Side-chain changes in a helical minibinder against Sarcocystidae calmodulin

A phenylalanine near the start of the target chain formed a conspicuous meeting point in the binding site, touched by both helices of a 66-residue minibinder. The target was calmodulin from Sarcocystidae, possibly a single domain of it. All structures and binding effects described here were computed and would have to be confirmed by experiment.

Target sequence: MAEFQYLCKFCFTLMDEDGDGKVKVSQLGTMLRMLGQIWSYASILTVENELGNRPVTLDTFLRIAKQKRMEEAKARKKPISEQMMNMYGIPFDIGLSRDEINELKVCFDVFDPEGRGVCSVKDVSQVLSCLGEQLSPSDVEKLLALENLDRAEHLRFADFCAIFSRLQQ

Starting binder sequence: MTKKEMRDLILSRRDEKRAEATVMLEDIVRRNGDTEKNQPFVDFAVEQFVGIELSFLLRSLYRASN

Here is the predicted structure of the unmutated complex.
């Protein structure tokens, strides 16, 4: 809890370019995702609309980030629907909320535009390796191995969710 | 590193990775289906993947500073 608050303060301090305790609302989504939080566009837009384009203060940023963290923790304890488990093969203890799973589905569909229910391990690995200055190809391979996917050619959506659950940790 | 140097690194990394992710994800969509109707999904996915990179970068800078 205290470490999360310090990380939030660190993030805000870096993004507060002028040192005046204010960050542009347009940076809010980036800052929240820098904390490792999964946010839909709709959720970000809702918060931005509530702020009315006023600058983000540290107190406001902390409130938003802490509330999201609390809501996610609570939501992750709720069983996902039986329909969702059956449709995607996701275990109820995946460690992701229903909302997080829905947002990951949007990302997964980029890799599976025809809706086959699977995507290429090579495609996902390529994106993770090339984007991740902090994730080497070896790190990505280890991540896949933890989910018993090190020799797989395809990922089911459940596999995609499991990988992202680990990346949030 | 100074505060300014860390912020500049974060912002430049974000912009660089946004550009790289967009090219990659557009290519993936093109190879696997229709590219035009999926553009809003690509833009969203770009922000998610870039967010992951930036979250690792932020934590790395935090550890080095504390």
């Amino acid at each position: 809890m205290a470490e999360f608050q310090y990380l939030c303060k660190f993030c805000f301090t870096l993004m507060d370019e002028d040192g005046d305790g204010k960050v542009k609302v347009s940076q809010l989504g980036t800052m929240l995702r820098m904390l490792g939080q999964i946010w839909s566009y709709a959720s970000i837009l809702t918060v931005e609309n509530e702020l009315g384009n006023r600058p983000v203060t540290l107190d406001t940023f902390l409130r938003i980030a802490k509330q999201k963290r609390m809501e996610e923790a609570k939501a992750r304890k709720k069983p996902i629907s039986e329909q969702m488990m059956n449709m995607y093969g996701i275990p109820f203890d995946i460690g992701l909320s229903r909302d997080e799973i829905n947002e990951l589905k949007v990302c997964f569909d980029v890799f599976d535009p025809e809706g086959r229910g699977v995507c290429s391990v090579k495609d996902v690995s390529q994106v993770l390796s090339c984007l991740g200055e902090q994730l080497s190809p070896s790190d990505v391979e280890k991540l896949l191995a933890l989910e018993n996917l090190d020799r797989a050619e395809h990922l089911r959506f459940a596999d995609f969710c499991a990988i992202f659950s680990r990346l949030q940790q | 590193m100074t505060k300014k140097e860390m912020r500049d690194l974060i912002l430049s990394r974000r912009d660089e990775k946004r550009a790289e992710a967009t090219v990659m994800l557009e290519d993936i969509v093109r190879r696997n289906g229709d590219t035009e109707k999926n553009q809003p999904f690509v833009d969203f996915a770009v922000e998610q993947f870039v967010g992951i990179e930036l979250s690792f970068l932020l934590r790395s800078l935090y550890r080095a500073s504390n």

In the starting model, that residue, Phe10, belonged to a nonpolar target surface with Leu7, Leu14 and Met34, which received the two ends of the binder. The middle of the binder covered a second surface around target Val106, Val110, Phe111 and Val127. Each design was compared with the best one preceding it, here called the parent sequence.

The first design, Arg7Lys/Met24His, was predicted to render the binder less potent at binding the target. Both positions lay in its first helix. Arg7 had hydrogen-bonded to the backbone of target Leu14, whereas lysine bonded to that of Glu17 and lost contact with Met15. Met24 had rested against target Gln126, Val127 and Cys130; histidine gained a hydrogen bond to Gln126 but no longer reached Val127. A polar ring may have suited this patch less than flexible, nonpolar methionine, although the two effects were not separated. Neither change was kept.

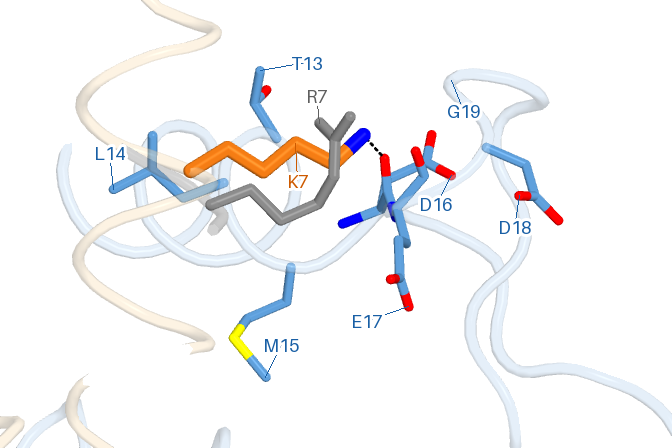
Arg7Lys beside target Leu14, Met15 and Glu17, with the old side chain in gray, the new one in orange and target residues in blue. Dashes in these pictures mark polar contacts in a single prediction; only those that persist from model to model count as bonds in the text.

Carrying Leu11Phe/Phe41Lys, the binder was improved in predicted binding relative to the parent sequence. Position 11, in the first helix, touched target Met15 with either side chain. In the second helix, Phe41 had contacted target Val106, and lysine preserved that contact while adding a salt bridge to Asp109. Its hydrocarbon stem and charged tip plausibly suited a site where nonpolar and acidic residues adjoined, but this comparison alone could not assign the gain. Both changes were carried forward.

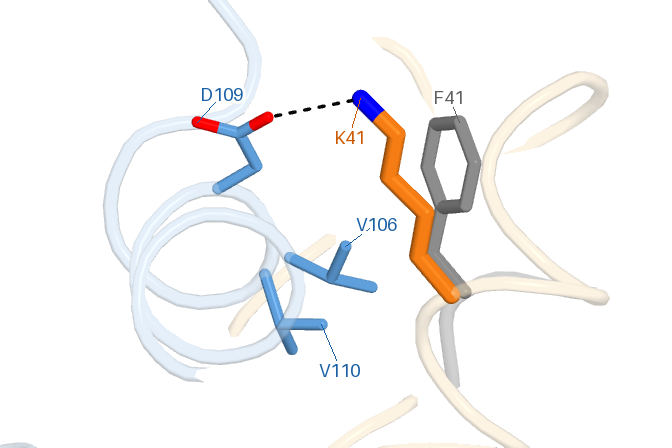
Phe41Lys with target Val106, Asp109 and Val110.

The Phe11Leu/Asn38Gln variant appeared, in the model, likely to bind about as tightly as the parent sequence. The restored leucine still met target Met15, while the longer glutamine in the second helix settled against target Pro113, which asparagine had only grazed. Unless the changes offset each other, the aromatic ring at position 11 contributed little. The parent sequence was retained.

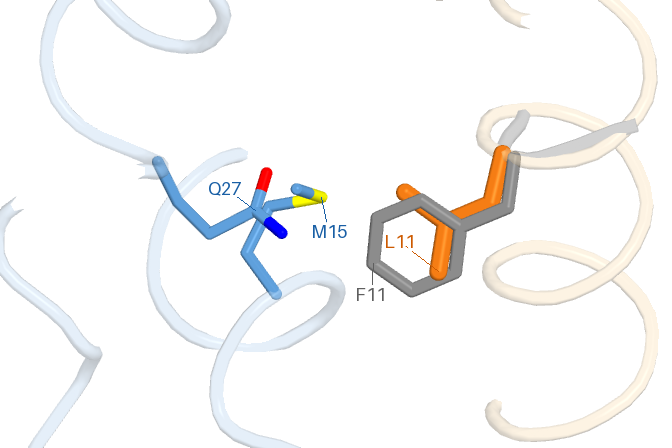
Phe11Leu near target Met15 and Gln27.

The affinity of the Arg59Phe variant was estimated to be close to that of the parent sequence. Arg59, late in the binder's second helix, had donated a hydrogen bond to the backbone of target Leu35, and phenylalanine found no lasting partner. That bond therefore seemed dispensable, as can happen when water competes for the same groups. The change was not adopted.

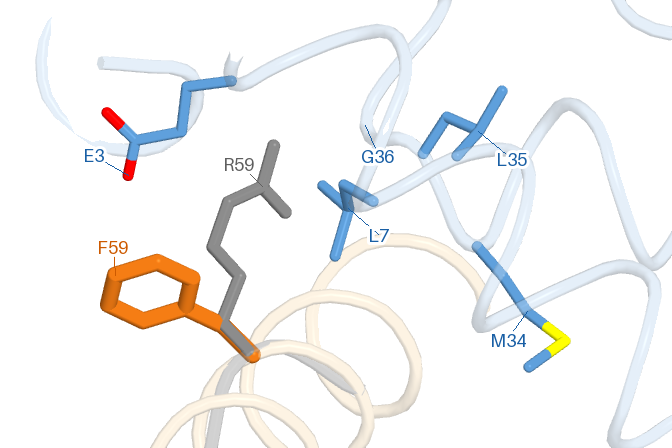
Arg59Phe with target Leu7, Met34, Leu35 and Gly36.

The binder bearing Arg31Glu/Leu54Phe underperformed the parent sequence by a large margin in predicted binding. Arg31, near the end of the first helix, had formed a salt bridge with target Asp123. Glutamate made no stable contact, and the neighbouring binder Asn32 also lost its hydrogen bond to Asp123. In the second helix, position 54 lay against target Met34 as either leucine or phenylalanine. Placing a negative charge near an acidic partner offered the more evident explanation, although a cost from the bulkier ring could not be excluded. Both changes were discarded.

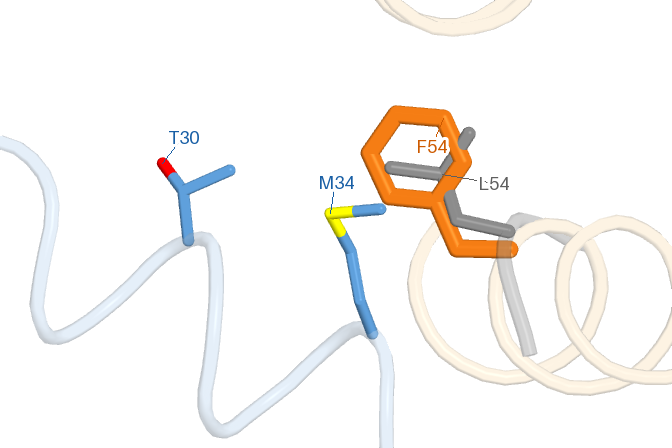
Leu54Phe beside target Thr30 and Met34.

Ala21Leu was classed as affinity-enhancing in the prediction. Alanine, in the first helix, had made no persistent contact in the parent sequence, whereas leucine reached target Cys130. Elsewhere, binder Gln48 gained a hydrogen bond to the backbone of target Trp39, and binder Phe56 met target Gly132. The larger nonpolar side chain probably filled space that a methyl group had left open. This single change joined the parent sequence.

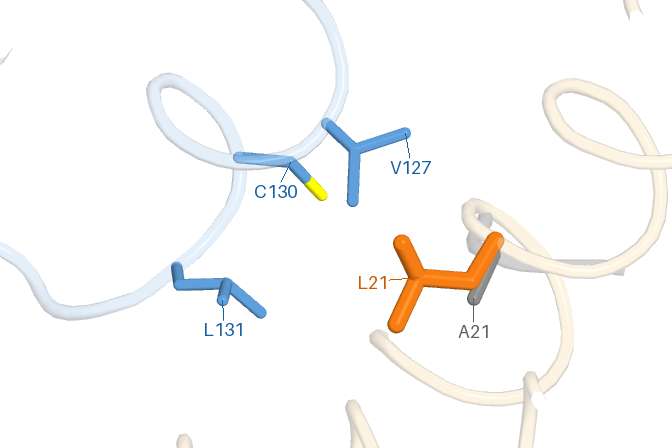
Ala21Leu with target Val127, Cys130 and Leu131.

Asn32Ser/Glu47Gln left the modelled binder neither more nor less potent at binding. Asn32 had touched target Pro113 and hydrogen-bonded to Asp123, while the shorter serine contacted Glu114 instead. In the second helix, Gln47 kept the glutamate's contact with target Tyr41, added a hydrogen bond to it and reached Arg33. Binder Arg31 meanwhile lost its bond to target Gln126. These polar gains and losses may have balanced, and neither change was taken up.

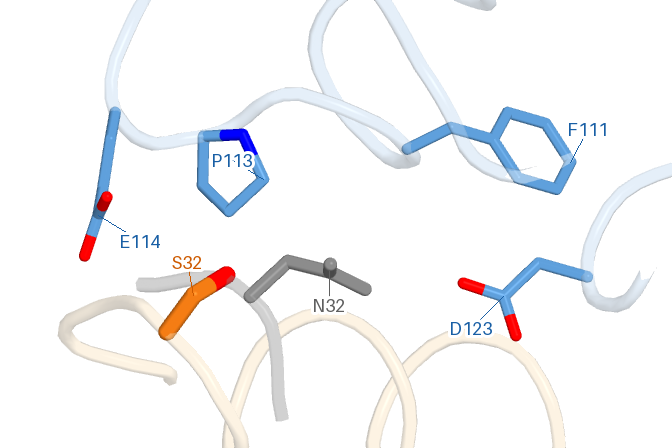
Asn32Ser near target Pro113, Glu114 and Asp123.

With Asp8Glu/Phe11Leu, the binder was essentially unchanged in computed binding. Neither acidic side chain at position 8 of the first helix engaged the target steadily, and leucine only brushed target Met15, against which phenylalanine had rested. Close contact with Met15 thus appeared to matter little, and the parent sequence stood.

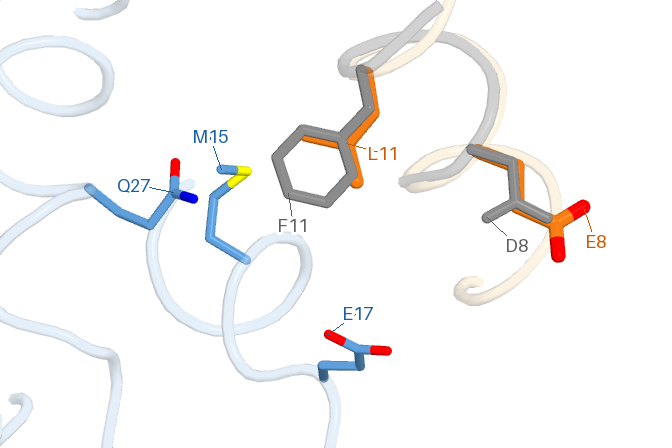
Phe11Leu and Asp8Glu with target Met15, Glu17 and Gln27.

Taken alone, Phe11Asp gave a variant expected to bind about as tightly as the parent sequence. Aspartate gave up the contact with target Met15 altogether, and binder Phe56 parted from target Gly132. Tolerance of a small charged residue implied that position 11 carried little of the interface, pointing to Phe41Lys as the likelier source of the earlier paired gain. Phe11 remained in the binder.

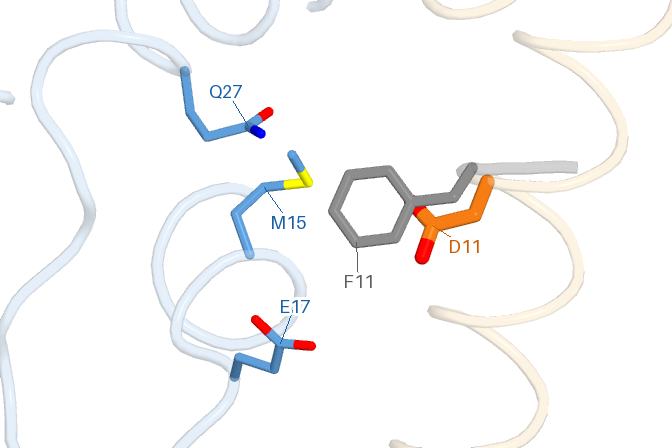
Phe11Asp near target Met15, Glu17 and Gln27.

The estimated affinity of Lys3Ala/Leu58Phe was near that of the parent sequence. At the start of the first helix, alanine lost the lysine's contact with target Thr13 and scarcely reached Leu14. In the second helix, Leu58 had sat among target Leu7, Phe10, Cys11 and Met34; phenylalanine kept these neighbours and added Leu14. This nonpolar hollow apparently had room for a ring, though any benefit may have been masked by losses, including a salt bridge from binder Arg13 to target Glu133. The pair was set aside.

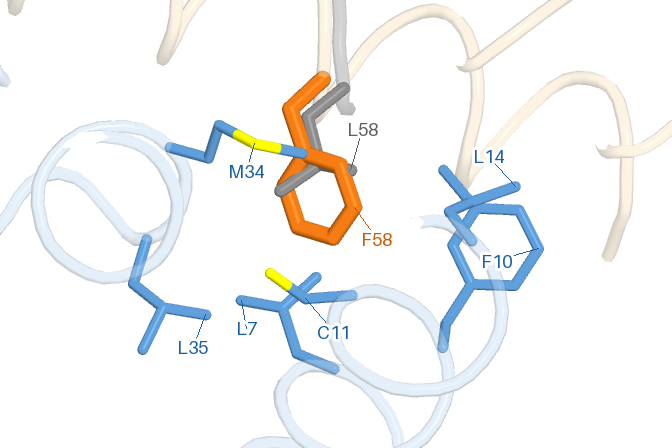
Leu58Phe among target Leu7, Phe10, Cys11, Leu14 and Met34.

The binder bearing Asp34Gly outperformed the parent sequence in predicted binding. Position 34 lay in the loop between the helices, where aspartate had no regular target partner and glycine only skimmed target Pro113. Binder Arg13 also lost its salt bridge to target Glu133, so the contacts did not explain the gain. Glycine can adopt backbone angles unfavourable to other residues and may have eased the turn. The change was carried forward.

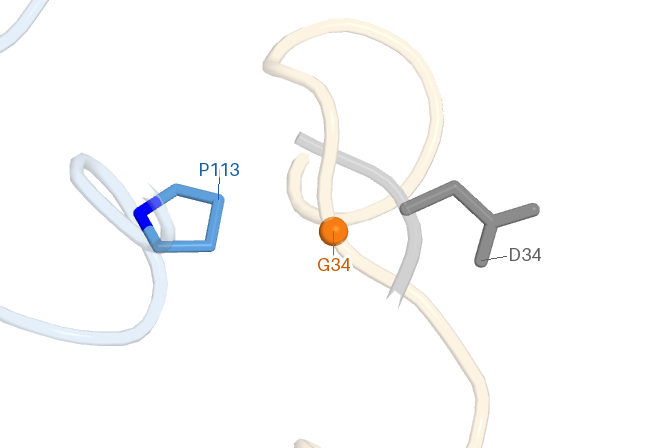
Asp34Gly beside target Pro113.

Arg7Leu was computed to be affinity-neutral. Arginine had touched target Leu14 and Glu17 and bonded to the Leu14 backbone; leucine, whose side chain cannot form hydrogen bonds, lay against Met15 and Glu17. New bonds from binder Lys3 to the backbone of target Thr13 and Asp16 may have compensated. The change was not kept, but its tolerance suggested, without proving, that Met24His had been the costlier part of the first design.

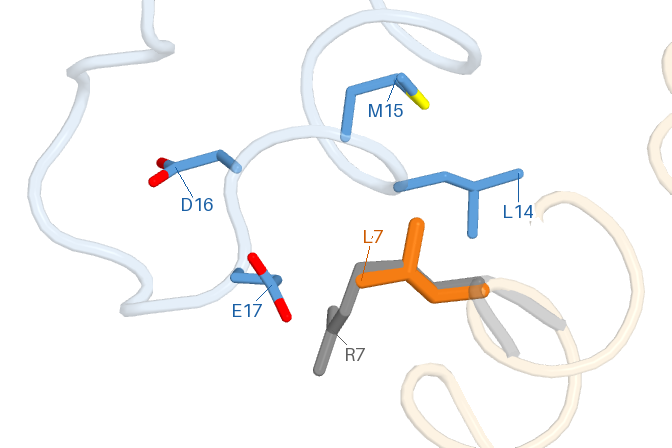
Arg7Leu with target Leu14, Met15, Asp16 and Glu17.

Arg14Ser made the binder neither stronger nor weaker in predicted binding. This first-helix arginine had made only glancing contact with target Gln27 and Thr30, and serine made none that persisted. Hydrogen bonds from binder Asp43 and Gln48 to target Tyr41 and Trp39, respectively, also disappeared without evident cost. The position seemed peripheral, and arginine was retained.

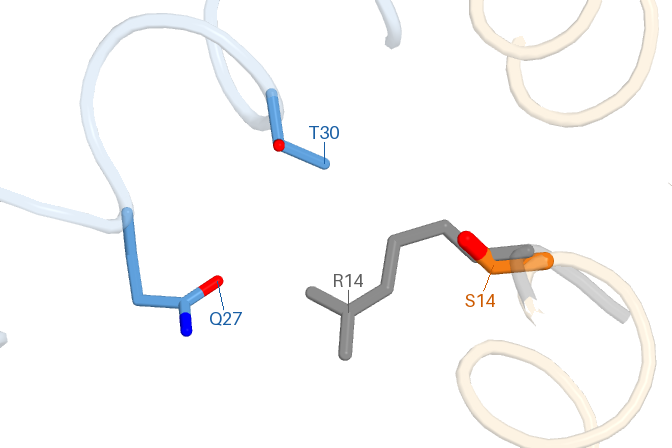
Arg14Ser near target Gln27 and Thr30.

Carrying Phe56Trp, the binder was effectively unchanged in modelled binding. Phenylalanine, in the second helix, had lain against target Leu131 and Gly132. Tryptophan kept both contacts and extended to target Leu167, hydrogen-bonding to its backbone. The site accepted the larger ring, but the added contacts brought no clear advantage, and the change was not adopted.

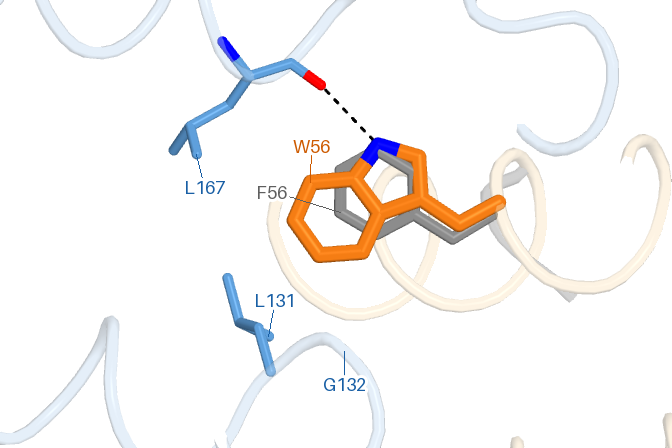
Phe56Trp with target Leu131, Gly132 and Leu167.

On its own, Lys41His was predicted to leave binding about as tight as in the parent sequence. Histidine remained against target Val106 and Asp109 but lacked the salt bridge. The bridge was therefore unlikely to be the whole reason for any advantage of lysine over phenylalanine. A preference for a polar side chain beside Asp109 fitted all three residues better. Lysine stayed in place.

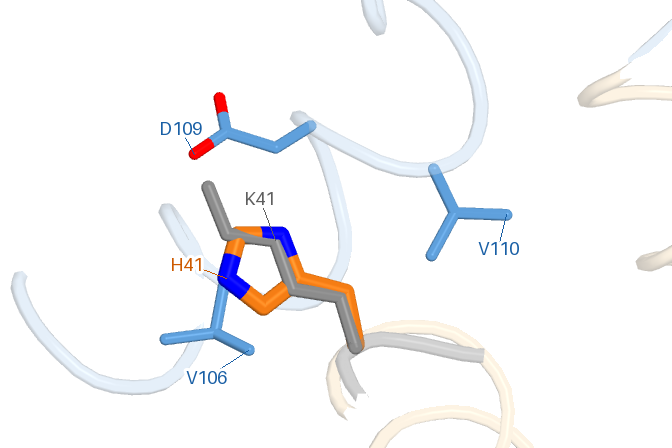
Lys41His beside target Val106, Asp109 and Val110.

For Arg14Gly/Ser55Asn, the estimated affinity was similar to that of the parent sequence. Glycine removed the arginine's marginal contacts with target Gln27 and Thr30. In the second helix, Ser55 had touched target Met34, and asparagine added a hydrogen bond to its backbone and a contact with Gly36. Because glycine tends to destabilize helices, a small loss could have hidden a small gain, or both changes could have been neutral. Neither was retained.

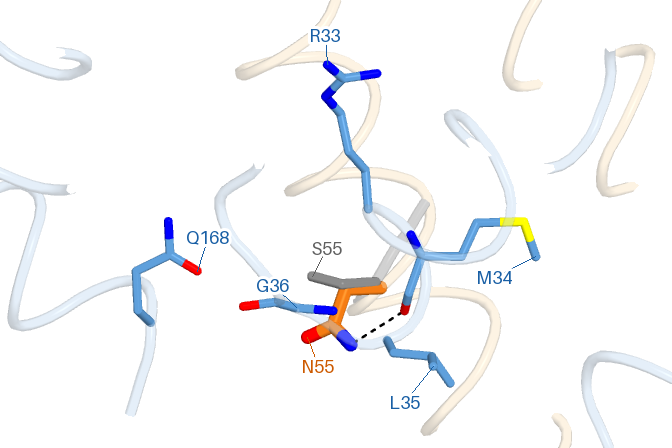
Ser55Asn with target Arg33, Met34, Leu35 and Gly36.

The best design of the series was therefore Leu11Phe/Ala21Leu/Asp34Gly/Phe41Lys. It ranked far above the starting binder in predicted binding, and its interface was modelled with confidence.

Final binder sequence: MTKKEMRDLIFSRRDEKRAELTVMLEDIVRRNGGTEKNQPKVDFAVEQFVGIELSFLLRSLYRASN

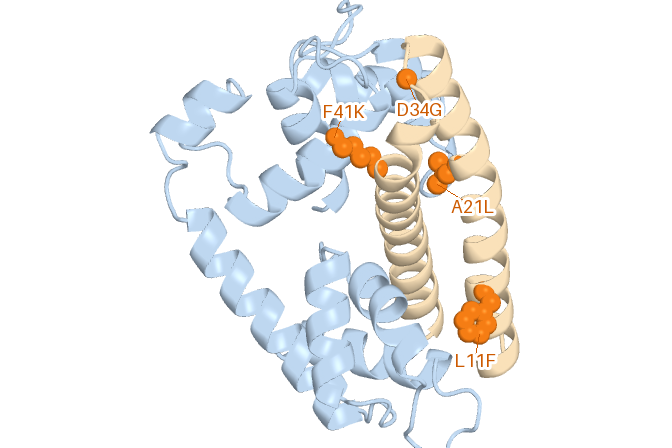
The whole final complex, with the target in pale blue, the binder in pale orange and the side chains that differ from the start as orange spheres.

Overall, the predictions favored a binder that covered both nonpolar target surfaces with hydrophobic side chains. Binder Met6, Leu58, Leu61 and Tyr62 surrounded target Phe10, while binder Leu25, Ile28, Phe44 and Phe49 covered the region around target Val106, Val110 and Phe111, although most of these positions were never varied. The clearest preferences were for leucine over alanine at binder position 21, facing target Cys130, and for glycine over aspartate at loop position 34. Less direct evidence favored methionine at position 24 against target Val127, arginine at 31 opposite target Asp123, and lysine or histidine at 41 beside target Asp109. Binder positions 7, 11, 14 and 59 tolerated quite different side chains, and extra bulk at 56 or 58 brought no clear reward. The combinations to avoid were Arg7Lys/Met24His and especially Arg31Glu/Leu54Phe, most plausibly because they put a polar ring on a largely nonpolar patch and a negative charge beside target Asp123.